The surface covered by this nanobody, on an antibiotic biosynthesis monooxygenase from Flavobacterium, ran from a helical face across a loop and onto neighboring β-strands. It was largely hydrophobic, with polar and charged side chains scattered through it. All structures and binding effects described here were model predictions, and experiments might show something different.

Target sequence: MNVNLTAIIKSHPGKEDALKQILFELVKGSRTEEACLQYDLHQVADEPNIFIFHEIWRSAAELEAHGQTPHIVKFIKDSETILLEPVKVYITNKIA

Starting nanobody: QVQLQESGGGLVQPGGSLRLSCAASGSIFMFNLLGWYRQDPGKGRELVALIDSDGSTDYAGSVKGRFTISRDNAKNTVYLEMSSLKPEDTAVYYCNASLRHGDYLIFSFWGQGTQVTVSS

Folding the sequences together gives this model.
């Protein structure tokens, strides 16, 4: 069963460009994973420190494996002084 | 790499106390669920205590009233205060840090474990 995931990531004010570069590297790594069916990154138009991922993963087990990858570990390390709050994650059902 | 290092284990007499610490090499800020688990040889890991990001705690029935979990985000450390220790508390104690949404596990990292032995 595919897993739909939306993540919301906020930087401290003034750190949005640094976060963007970190997230670009995360996108590159994540898209190399066969189980990654979608990995789209958006920046909120009038709140540039807020970034939103829309992701689709092939299975819950493979999403767990994604969480152990070097590019996720690097994201966690590089972002620890940049994030305003913890990453918010929602597992969703597509209803339309 | 996120690394968790447990300390504070050891040999203690019944009725004694120990304080376990789990130091993270990265920020525990990213994880919404921190916990302590324990394991006897040849068995699965048993939940001991959980603390979530809002400070809410949960305990296994066998340790409730005797153990206290706490977190210090500034020091990237999770603690387990253990009192009134019993021989059945003897185990390897593991720290876990995870990001979870419902039944979905997004990130999960384990420490190496620290031995607690309760015997006379």
């Amino acid at each position: 069963m595919n897993v739909n995931l939306t993540a919301i990531i906020k930087s401290h004010p003034g750190k949005e460009d640094a976060l963007k570069q970190i997230l670009f590297e995360l996108v590159k790594g994540s898209r190399t994973e066969e189980a990654c069916l979608q990995y789209d990154l958006h920046q909120v138009a009038d709140e540039p420190n807020i970034f939103i991922f829309h992701e689709i993963w092939r299975s819950a087990a493979e999403l767990e494996a994604h969480g152990q990858t070097p590019h996720i570990v690097k994201f966690i390390k590089d972002s620890e002084t940049i994030l305003l709050e913890p990453v918010k994650v929602y597992i969703t059902n597509k209803i339309a | 790499q996120v690394q968790l290092q447990e300390s504070g284990g050891g040999l203690v007499q019944p009725g004694g106390s120990l304080r376990l610490s789990c130091a993270a090499s990265g920020s525990i800020f990213m994880f919404n669920l921190l916990g302590w688990y324990r394991q006897d040889p040849g068995k699965g890991r048993e939940l001991v205590a959980l603390i979530d990001s809002d400070g809410s705690t949960d305990y296994a029935g066998s340790v409730k009233g005797r153990f206290t979990i706490s977190r210090d985000n500034a020091k990237n450390t999770v603690y387990l205060e253990m009192s009134s220790l019993k021989p059945e508390d003897t185990a390897v104690y593991y720290c876990n840090a995870s990001l979870r949404h419902g039944d979905y596990l997004i990130f999960s990292f384990w420490g190496q474990g620290t031995q607690v032995t309760v015997s006379s």

Residues were numbered sequentially along each chain, without an antibody numbering scheme. In the starting binder's CDR1, F29 lay against target E85 and P86, and M30 sat among target F75, I76, L83 and V87. In CDR3, H101, Y104 and I106 covered the strands, while L105, F107, S108 and F109 followed the helices, joined there by framework V2. Each mutant was compared with the parent sequence, meaning the best design up to that point.

The predicted effect of Y104→W on binding was unfavorable, and the parent sequence was kept. Both aromatic side chains reached from CDR3 to target V3, A60 and I91, so the contacts did not explain the difference. The larger indole may simply have fitted that patch less comfortably.

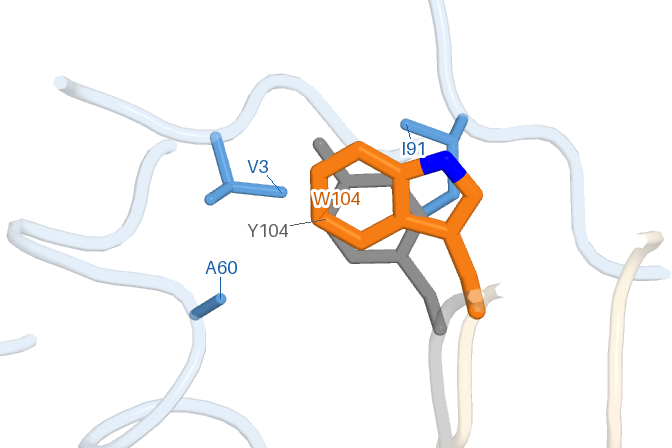
Binder Y104→W beside target V3, A60 and I91, with the old side chain in gray, the new one in orange and target residues in blue. In every panel, a dashed line is a polar contact in that particular model; the description keeps to bonds found in a majority of the models.

With Y104→I, the nanobody was expected to bind worse, so tyrosine stayed. Isoleucine still met target I91 but no longer reached V3 or A60, although binder F31 picked up a contact with target I76. A short, branched side chain was probably unable to bridge strands and helix as the ring had.

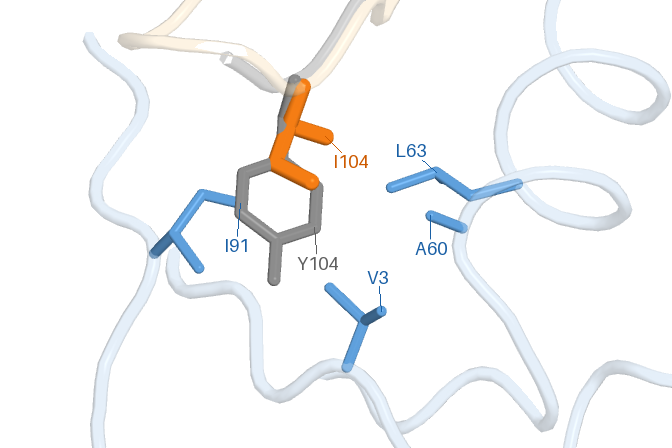
Binder Y104→I with target V3, A60, L63 and I91.

The mutant carrying M30→L and D58→N had a far tighter modelled grip and became the parent sequence. Leucine occupied the same hydrophobic site as methionine, among target F75, I76, L83 and V87. Nearby, binder S27 gained a main-chain hydrogen bond with target I76 and a contact with E80, while binder V2 reached target V73. Position 58, in CDR2, made no lasting contact in either form. The less flexible leucine may have settled CDR1 against the helix, but the two mutations were never separated.

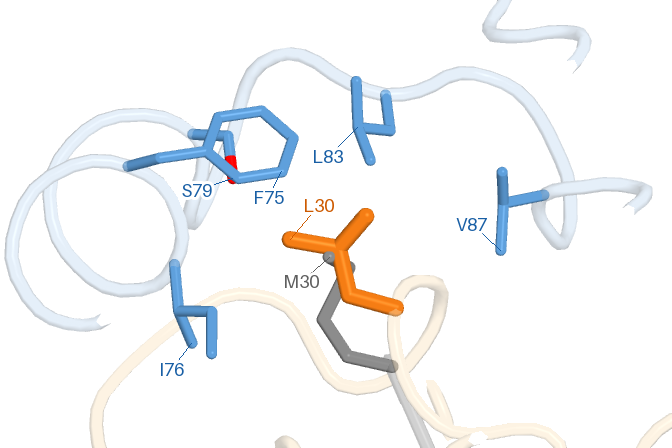
Binder M30→L among target F75, I76, S79, L83 and V87.

F109→W had a strongly unfavorable effect on computed binding and was dropped. Phenylalanine, at the end of CDR3, had covered target V73 and I76, whereas tryptophan held only V73. Binder Q1 replaced V2 against target V73, binder S27 lost its hydrogen bond, and binder F29 left target L84. The bulkier ring seemed to disturb both the N-terminus and CDR1.

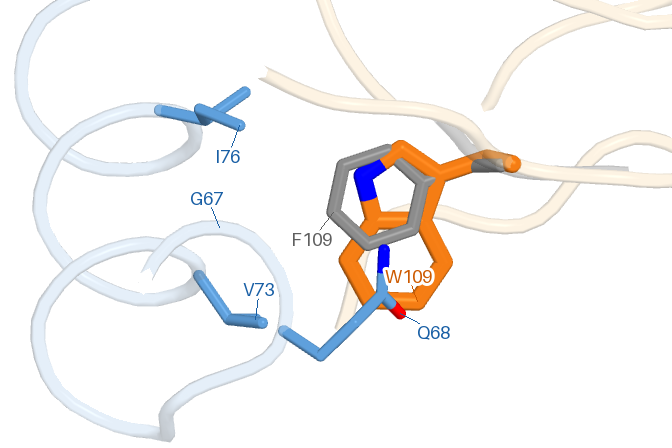
Binder F109→W near target G67, Q68, V73 and I76.

Given G26→A and I106→V together, the nanobody was predicted to bind worse, and neither was retained. Binder I106 had reached target L5, L63 and V89, but valine, a carbon shorter, met only V89. Position 26 remained at the fringe of the interface, while the binder's S27 hydrogen bond and its V2 contact with target V73 disappeared. Poorer hydrophobic filling, the loss of glycine's backbone freedom, or both could have been responsible.

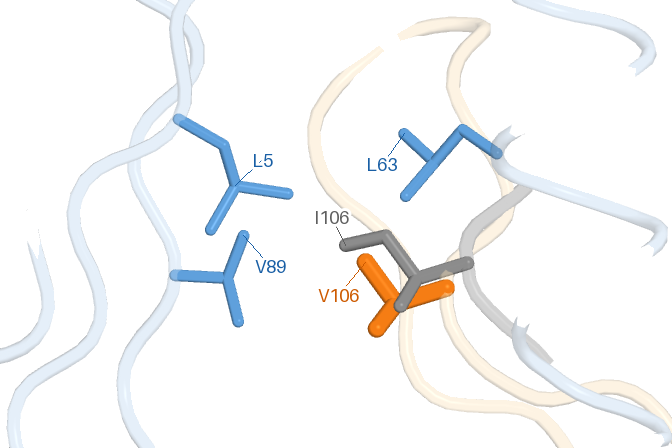
Binder I106→V with target L5, L63 and V89.

The modelled hold of the S27→T and L105→F mutant was far looser, leaving the parent sequence unchanged. Serine had bonded to target I76 through the backbone and rested against S79 and E80; threonine only grazed E80. Binder F29 also lost its contact with target L83 and its main-chain bond to V87. Position 105 met target E64 either way. The visible damage lay mainly in CDR1, although either mutation could have caused it.

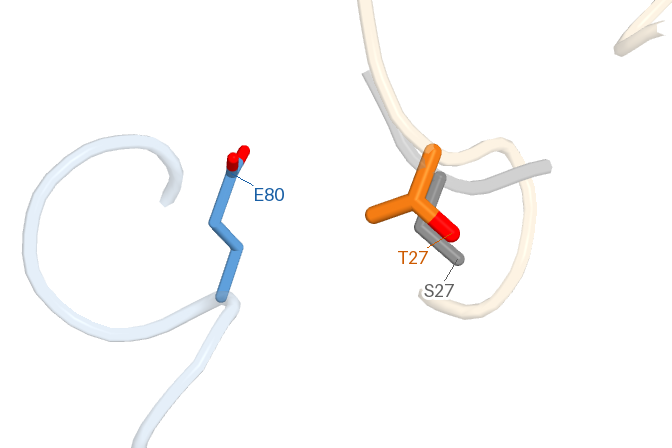
Binder S27→T near target E80, with the old binder superimposed on the new pose.

The predicted effect of F31→M with Y104→E was strongly unfavorable, and the pair was discarded. The mutant could not be placed reliably on the target, so its contacts could not be read. In the parent sequence, F31 had touched target I76, and Y104 had covered target V3, A60 and I91. A carboxylate would plausibly be unwelcome on that nonpolar patch, but losing the ring at 31 may also have mattered.

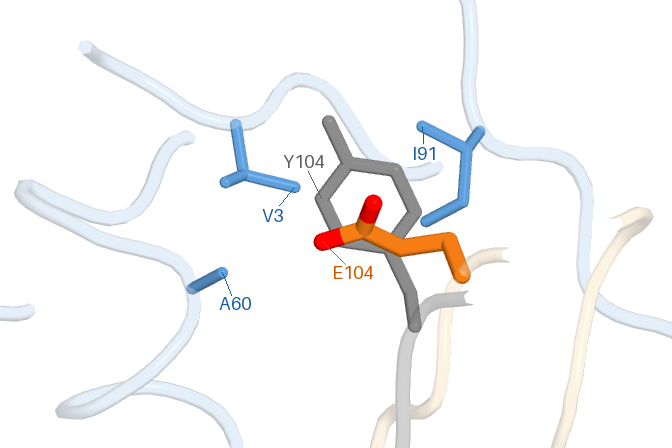
Binder Y104→E shown with target V3, A60 and I91.

When S27→G and Y104→K were combined, the nanobody was expected to bind worse, and the parent sequence stood. Glycine lost the backbone bond to target I76 and only skimmed the helix, while lysine kept target I91 without V3 or A60. Binder L30 also left target L83, and binder F107 left target I76. New contacts, including a hydrogen bond from the binder's framework N76 to target E80, apparently did not compensate.

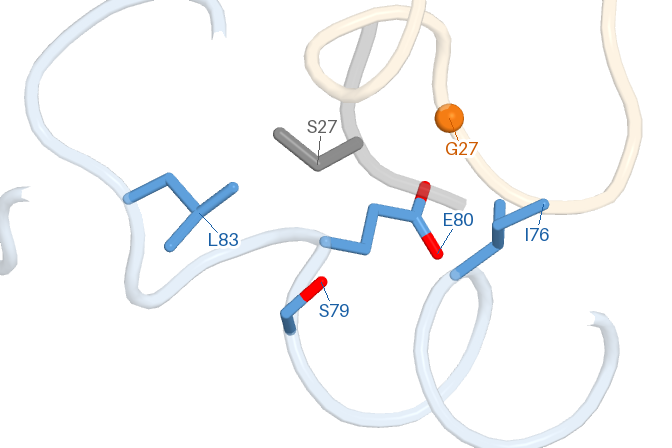
Binder S27→G beside target I76, S79, E80 and L83.

The H101→F mutant had a much weaker computed grip and was set aside. Histidine had lain along target Y90 and I91 and hydrogen-bonded to the backbone of V89. Phenylalanine, with no polar ring atoms, merely touched V89. In CDR1, the main-chain bonds to target I76 and V87 were lost too, suggesting that histidine's polar attachment to the strand helped position the whole binder.

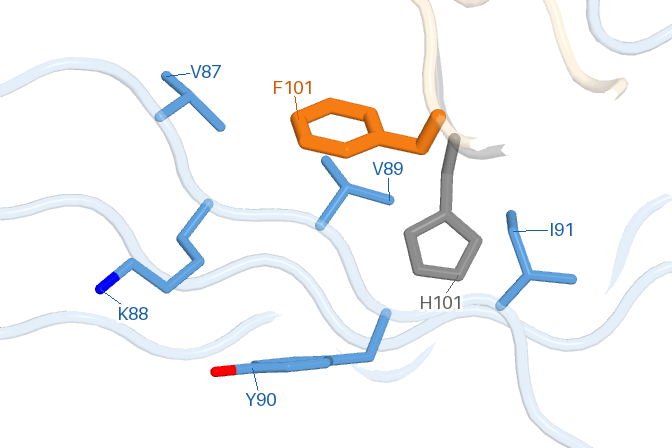
Binder H101→F alongside target V87, K88, V89, Y90 and I91.

G26→Y was unfavorable for predicted binding, so glycine remained. Tyrosine lay against target I76, K77 and E80, which glycine had scarcely reached, and binder S27 and L30 made new contacts with target E80. However, S27 lost its bond to target I76, binder V2 left target V73, and binder F29 left target L83. The added packing appeared to come at the expense of the loop's existing fit.

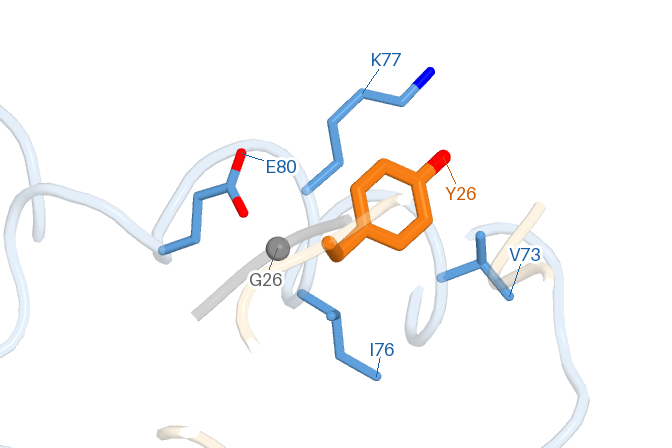
Binder G26→Y with target V73, I76, K77 and E80.

With F29→K, the nanobody was predicted to bind better, and this mutant became the parent sequence. Lysine preserved the contacts along the target loop from L83 to P86, as well as the main-chain bond to V87, and added a hydrogen bond to the backbone of target L83. Its aliphatic stem apparently did the packing job of the ring. The gain could have come from the new bond, a slimmer side chain, or both.

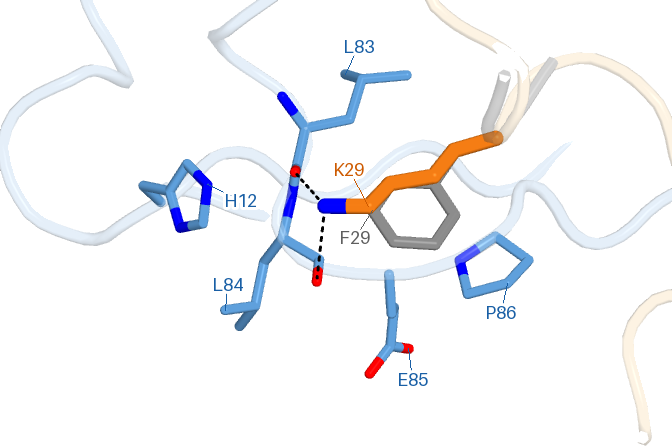
Binder F29→K near target H12, L83, L84, E85 and P86.

The expected grip of the L30→Y and Y104→V mutant was far looser, and both mutations were abandoned. No dependable bound arrangement emerged. Tyrosine may have been too large and polar for leucine's site among target F75, I76, L83 and V87, and valine too short to span target V3, A60 and I91, but these were inferences from the parent structure alone.

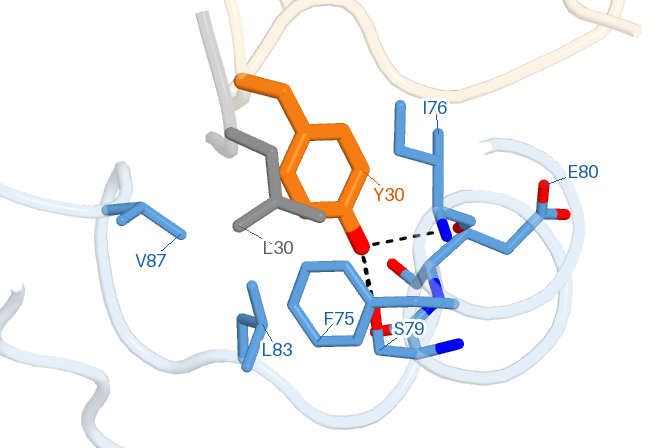
Binder L30→Y shown with target F75, I76, S79, E80, L83 and V87.

Together, L105→I and F109→S had a strongly unfavorable effect on modelled binding and were not kept. Isoleucine still met target E64, but serine gave up the ring's contacts with target V73 and I76. Neighboring binder S108 lost its backbone bond to target Q68, and binder H101 switched its hydrogen bond from the backbone of target I91 to that of V89. Uncovering the hydrophobic helix face seemed the likelier cause, though F109→S was not tested alone.

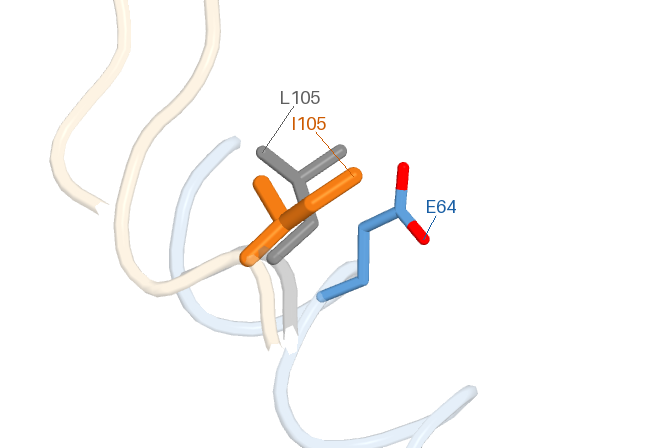
Binder L105→I beside target E64.

Once K29→L and L105→V were made, the nanobody was expected to bind better, and both entered the parent sequence. Leucine kept target L83, E85 and P86 and the main-chain bond to V87, while giving up L84 and lysine's extra hydrogen bond. Valine touched target E64 as its predecessor had. These contacts did not account for the improvement, and neither mutation could be credited alone, but lysine's bond was evidently dispensable in this combination.

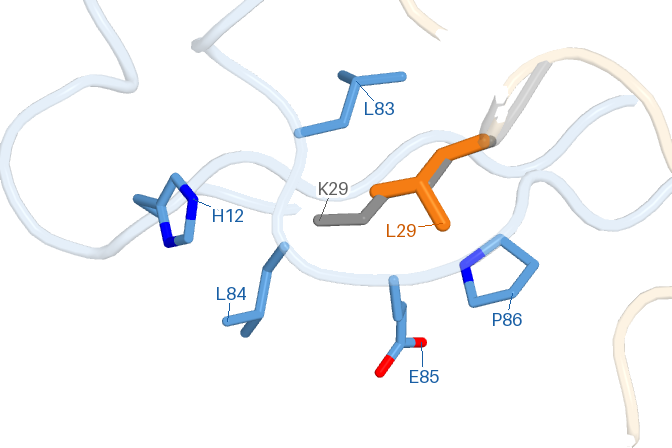
Binder K29→L with target H12, L83, L84, E85 and P86.

The S27→K and H101→I mutant was predicted to hold the target far more loosely and was rejected. Lysine bonded to the backbone of target E80, but the bond to I76 and the contact with S79 were gone. Isoleucine retained target V89 and I91 while losing Y90 and histidine's hydrogen bond. Binder L29 also slipped off target L83 and E85. This fitted a need for a polar ring at 101, without isolating it.

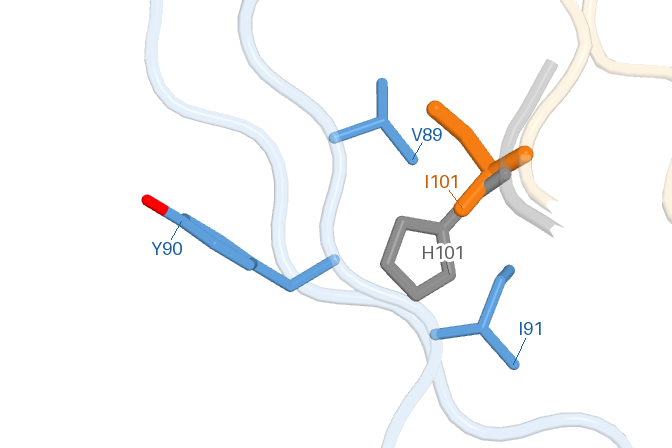
Binder H101→I alongside target V89, Y90 and I91.

The computed effect of L29→W with N32→L was strongly unfavorable, so the parent sequence was retained. Neither new residue kept a stable contact: position 29 lost the target loop and the bond to V87, and position 32 lost its glancing approach to target V89. Binder I28 now met target I76 and binder F31 met target P86, while the S27 hydrogen bond broke. CDR1 seemed to have shifted, perhaps to accommodate either new side chain.

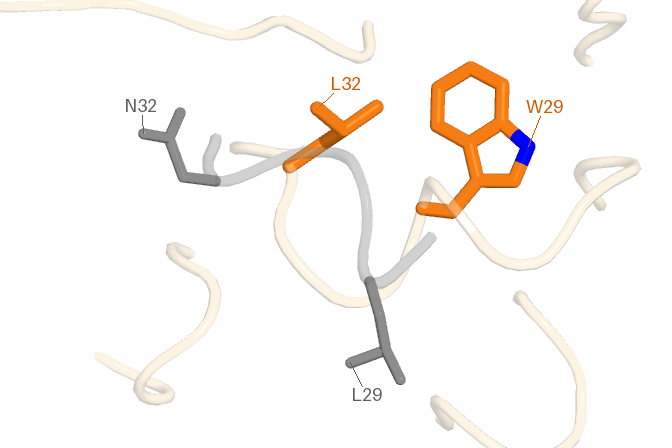
Binder L29→W and N32→L, with the old binder superimposed on the new pose and no target residue near enough to draw.

Carrying S53→Y and Y104→K, the nanobody was predicted to bind worse, and neither mutation was adopted. In CDR2, tyrosine touched target P86 just as serine had, finding no new partner. Lysine reached target A60 and I91 but missed V3. Reduced coverage of that nonpolar patch was a plausible cause, though a cost at 53 could not be excluded.

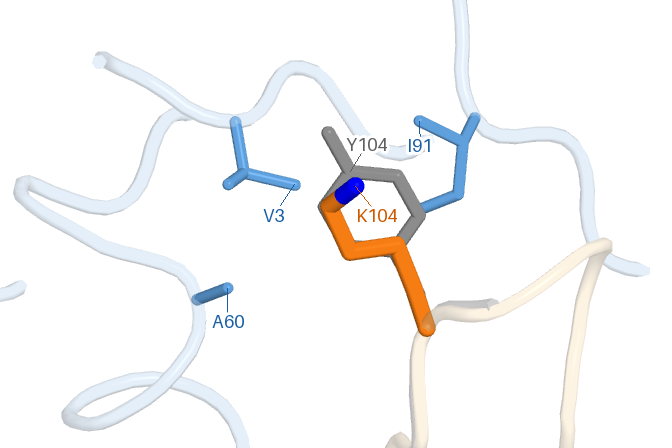
Binder Y104→K near target V3, A60 and I91.

The F31→G mutant's modelled grip was far looser, and phenylalanine stayed. Removing the ring erased its contact with target I76, and the losses spread into CDR3, where L99, I106 and F107 parted from target V87, V89 and I72, respectively. F31 may therefore have braced CDR3 as well as touching the helix, and glycine may also have made CDR1 too mobile.

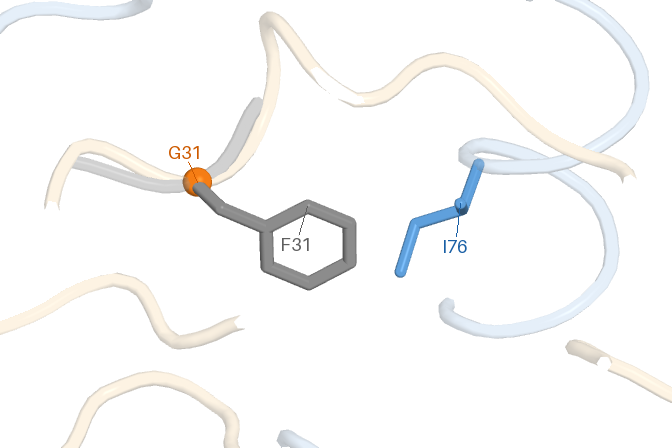
Binder F31→G beside target I76.

The best design overall was the parent sequence established by K29→L and L105→V. Relative to the start it carried F29→L, M30→L, D58→N and L105→V, and it was predicted to bind far better, with a confidently modelled interface.

Final nanobody: QVQLQESGGGLVQPGGSLRLSCAASGSILLFNLLGWYRQDPGKGRELVALIDSDGSTNYAGSVKGRFTISRDNAKNTVYLEMSSLKPEDTAVYYCNASLRHGDYVIFSFWGQGTQVTVSS

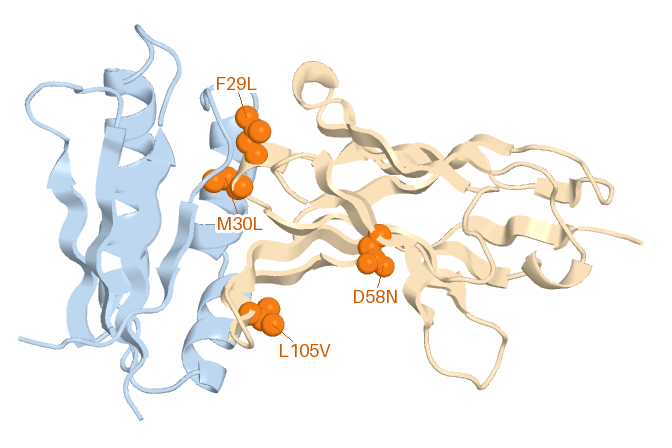
The final complex, with the target in pale blue, the binder in pale orange and side chains that differ from the start as orange spheres.

The predictions favored a binder that covered this target's hydrophobic surface with closely sized side chains and hydrogen-bonded to its exposed backbone. In CDR1, that meant glycine at 26 and serine at 27 beside the helix, leucine at 30 among target F75, I76, L83 and V87, and phenylalanine at 31 against target I76. Position 29 accepted lysine or leucine, both preserving the main-chain bond to target V87. In CDR3, the preferred residues were histidine at 101 for bonding to the strand, tyrosine at 104 across target V3, A60 and I91, isoleucine at 106 reaching target L5, L63 and V89, and phenylalanine at 109 over target V73 and I76, with valine sufficient at 105. Binder V2, L99, F107 and S108 also lined the interface but were never varied, and the preferences at 27, 30, 105 and 106 rested on paired mutations.

The changes to avoid, as far as the predictions went, were extra bulk at binder position 26, tryptophan at 104 or 109 and possibly 29, a purely hydrophobic residue at 101, and removal of the rings at 31, 104 or 109. Added contacts did not pay when they came with the loss of CDR1's backbone bonds to target I76 or V87.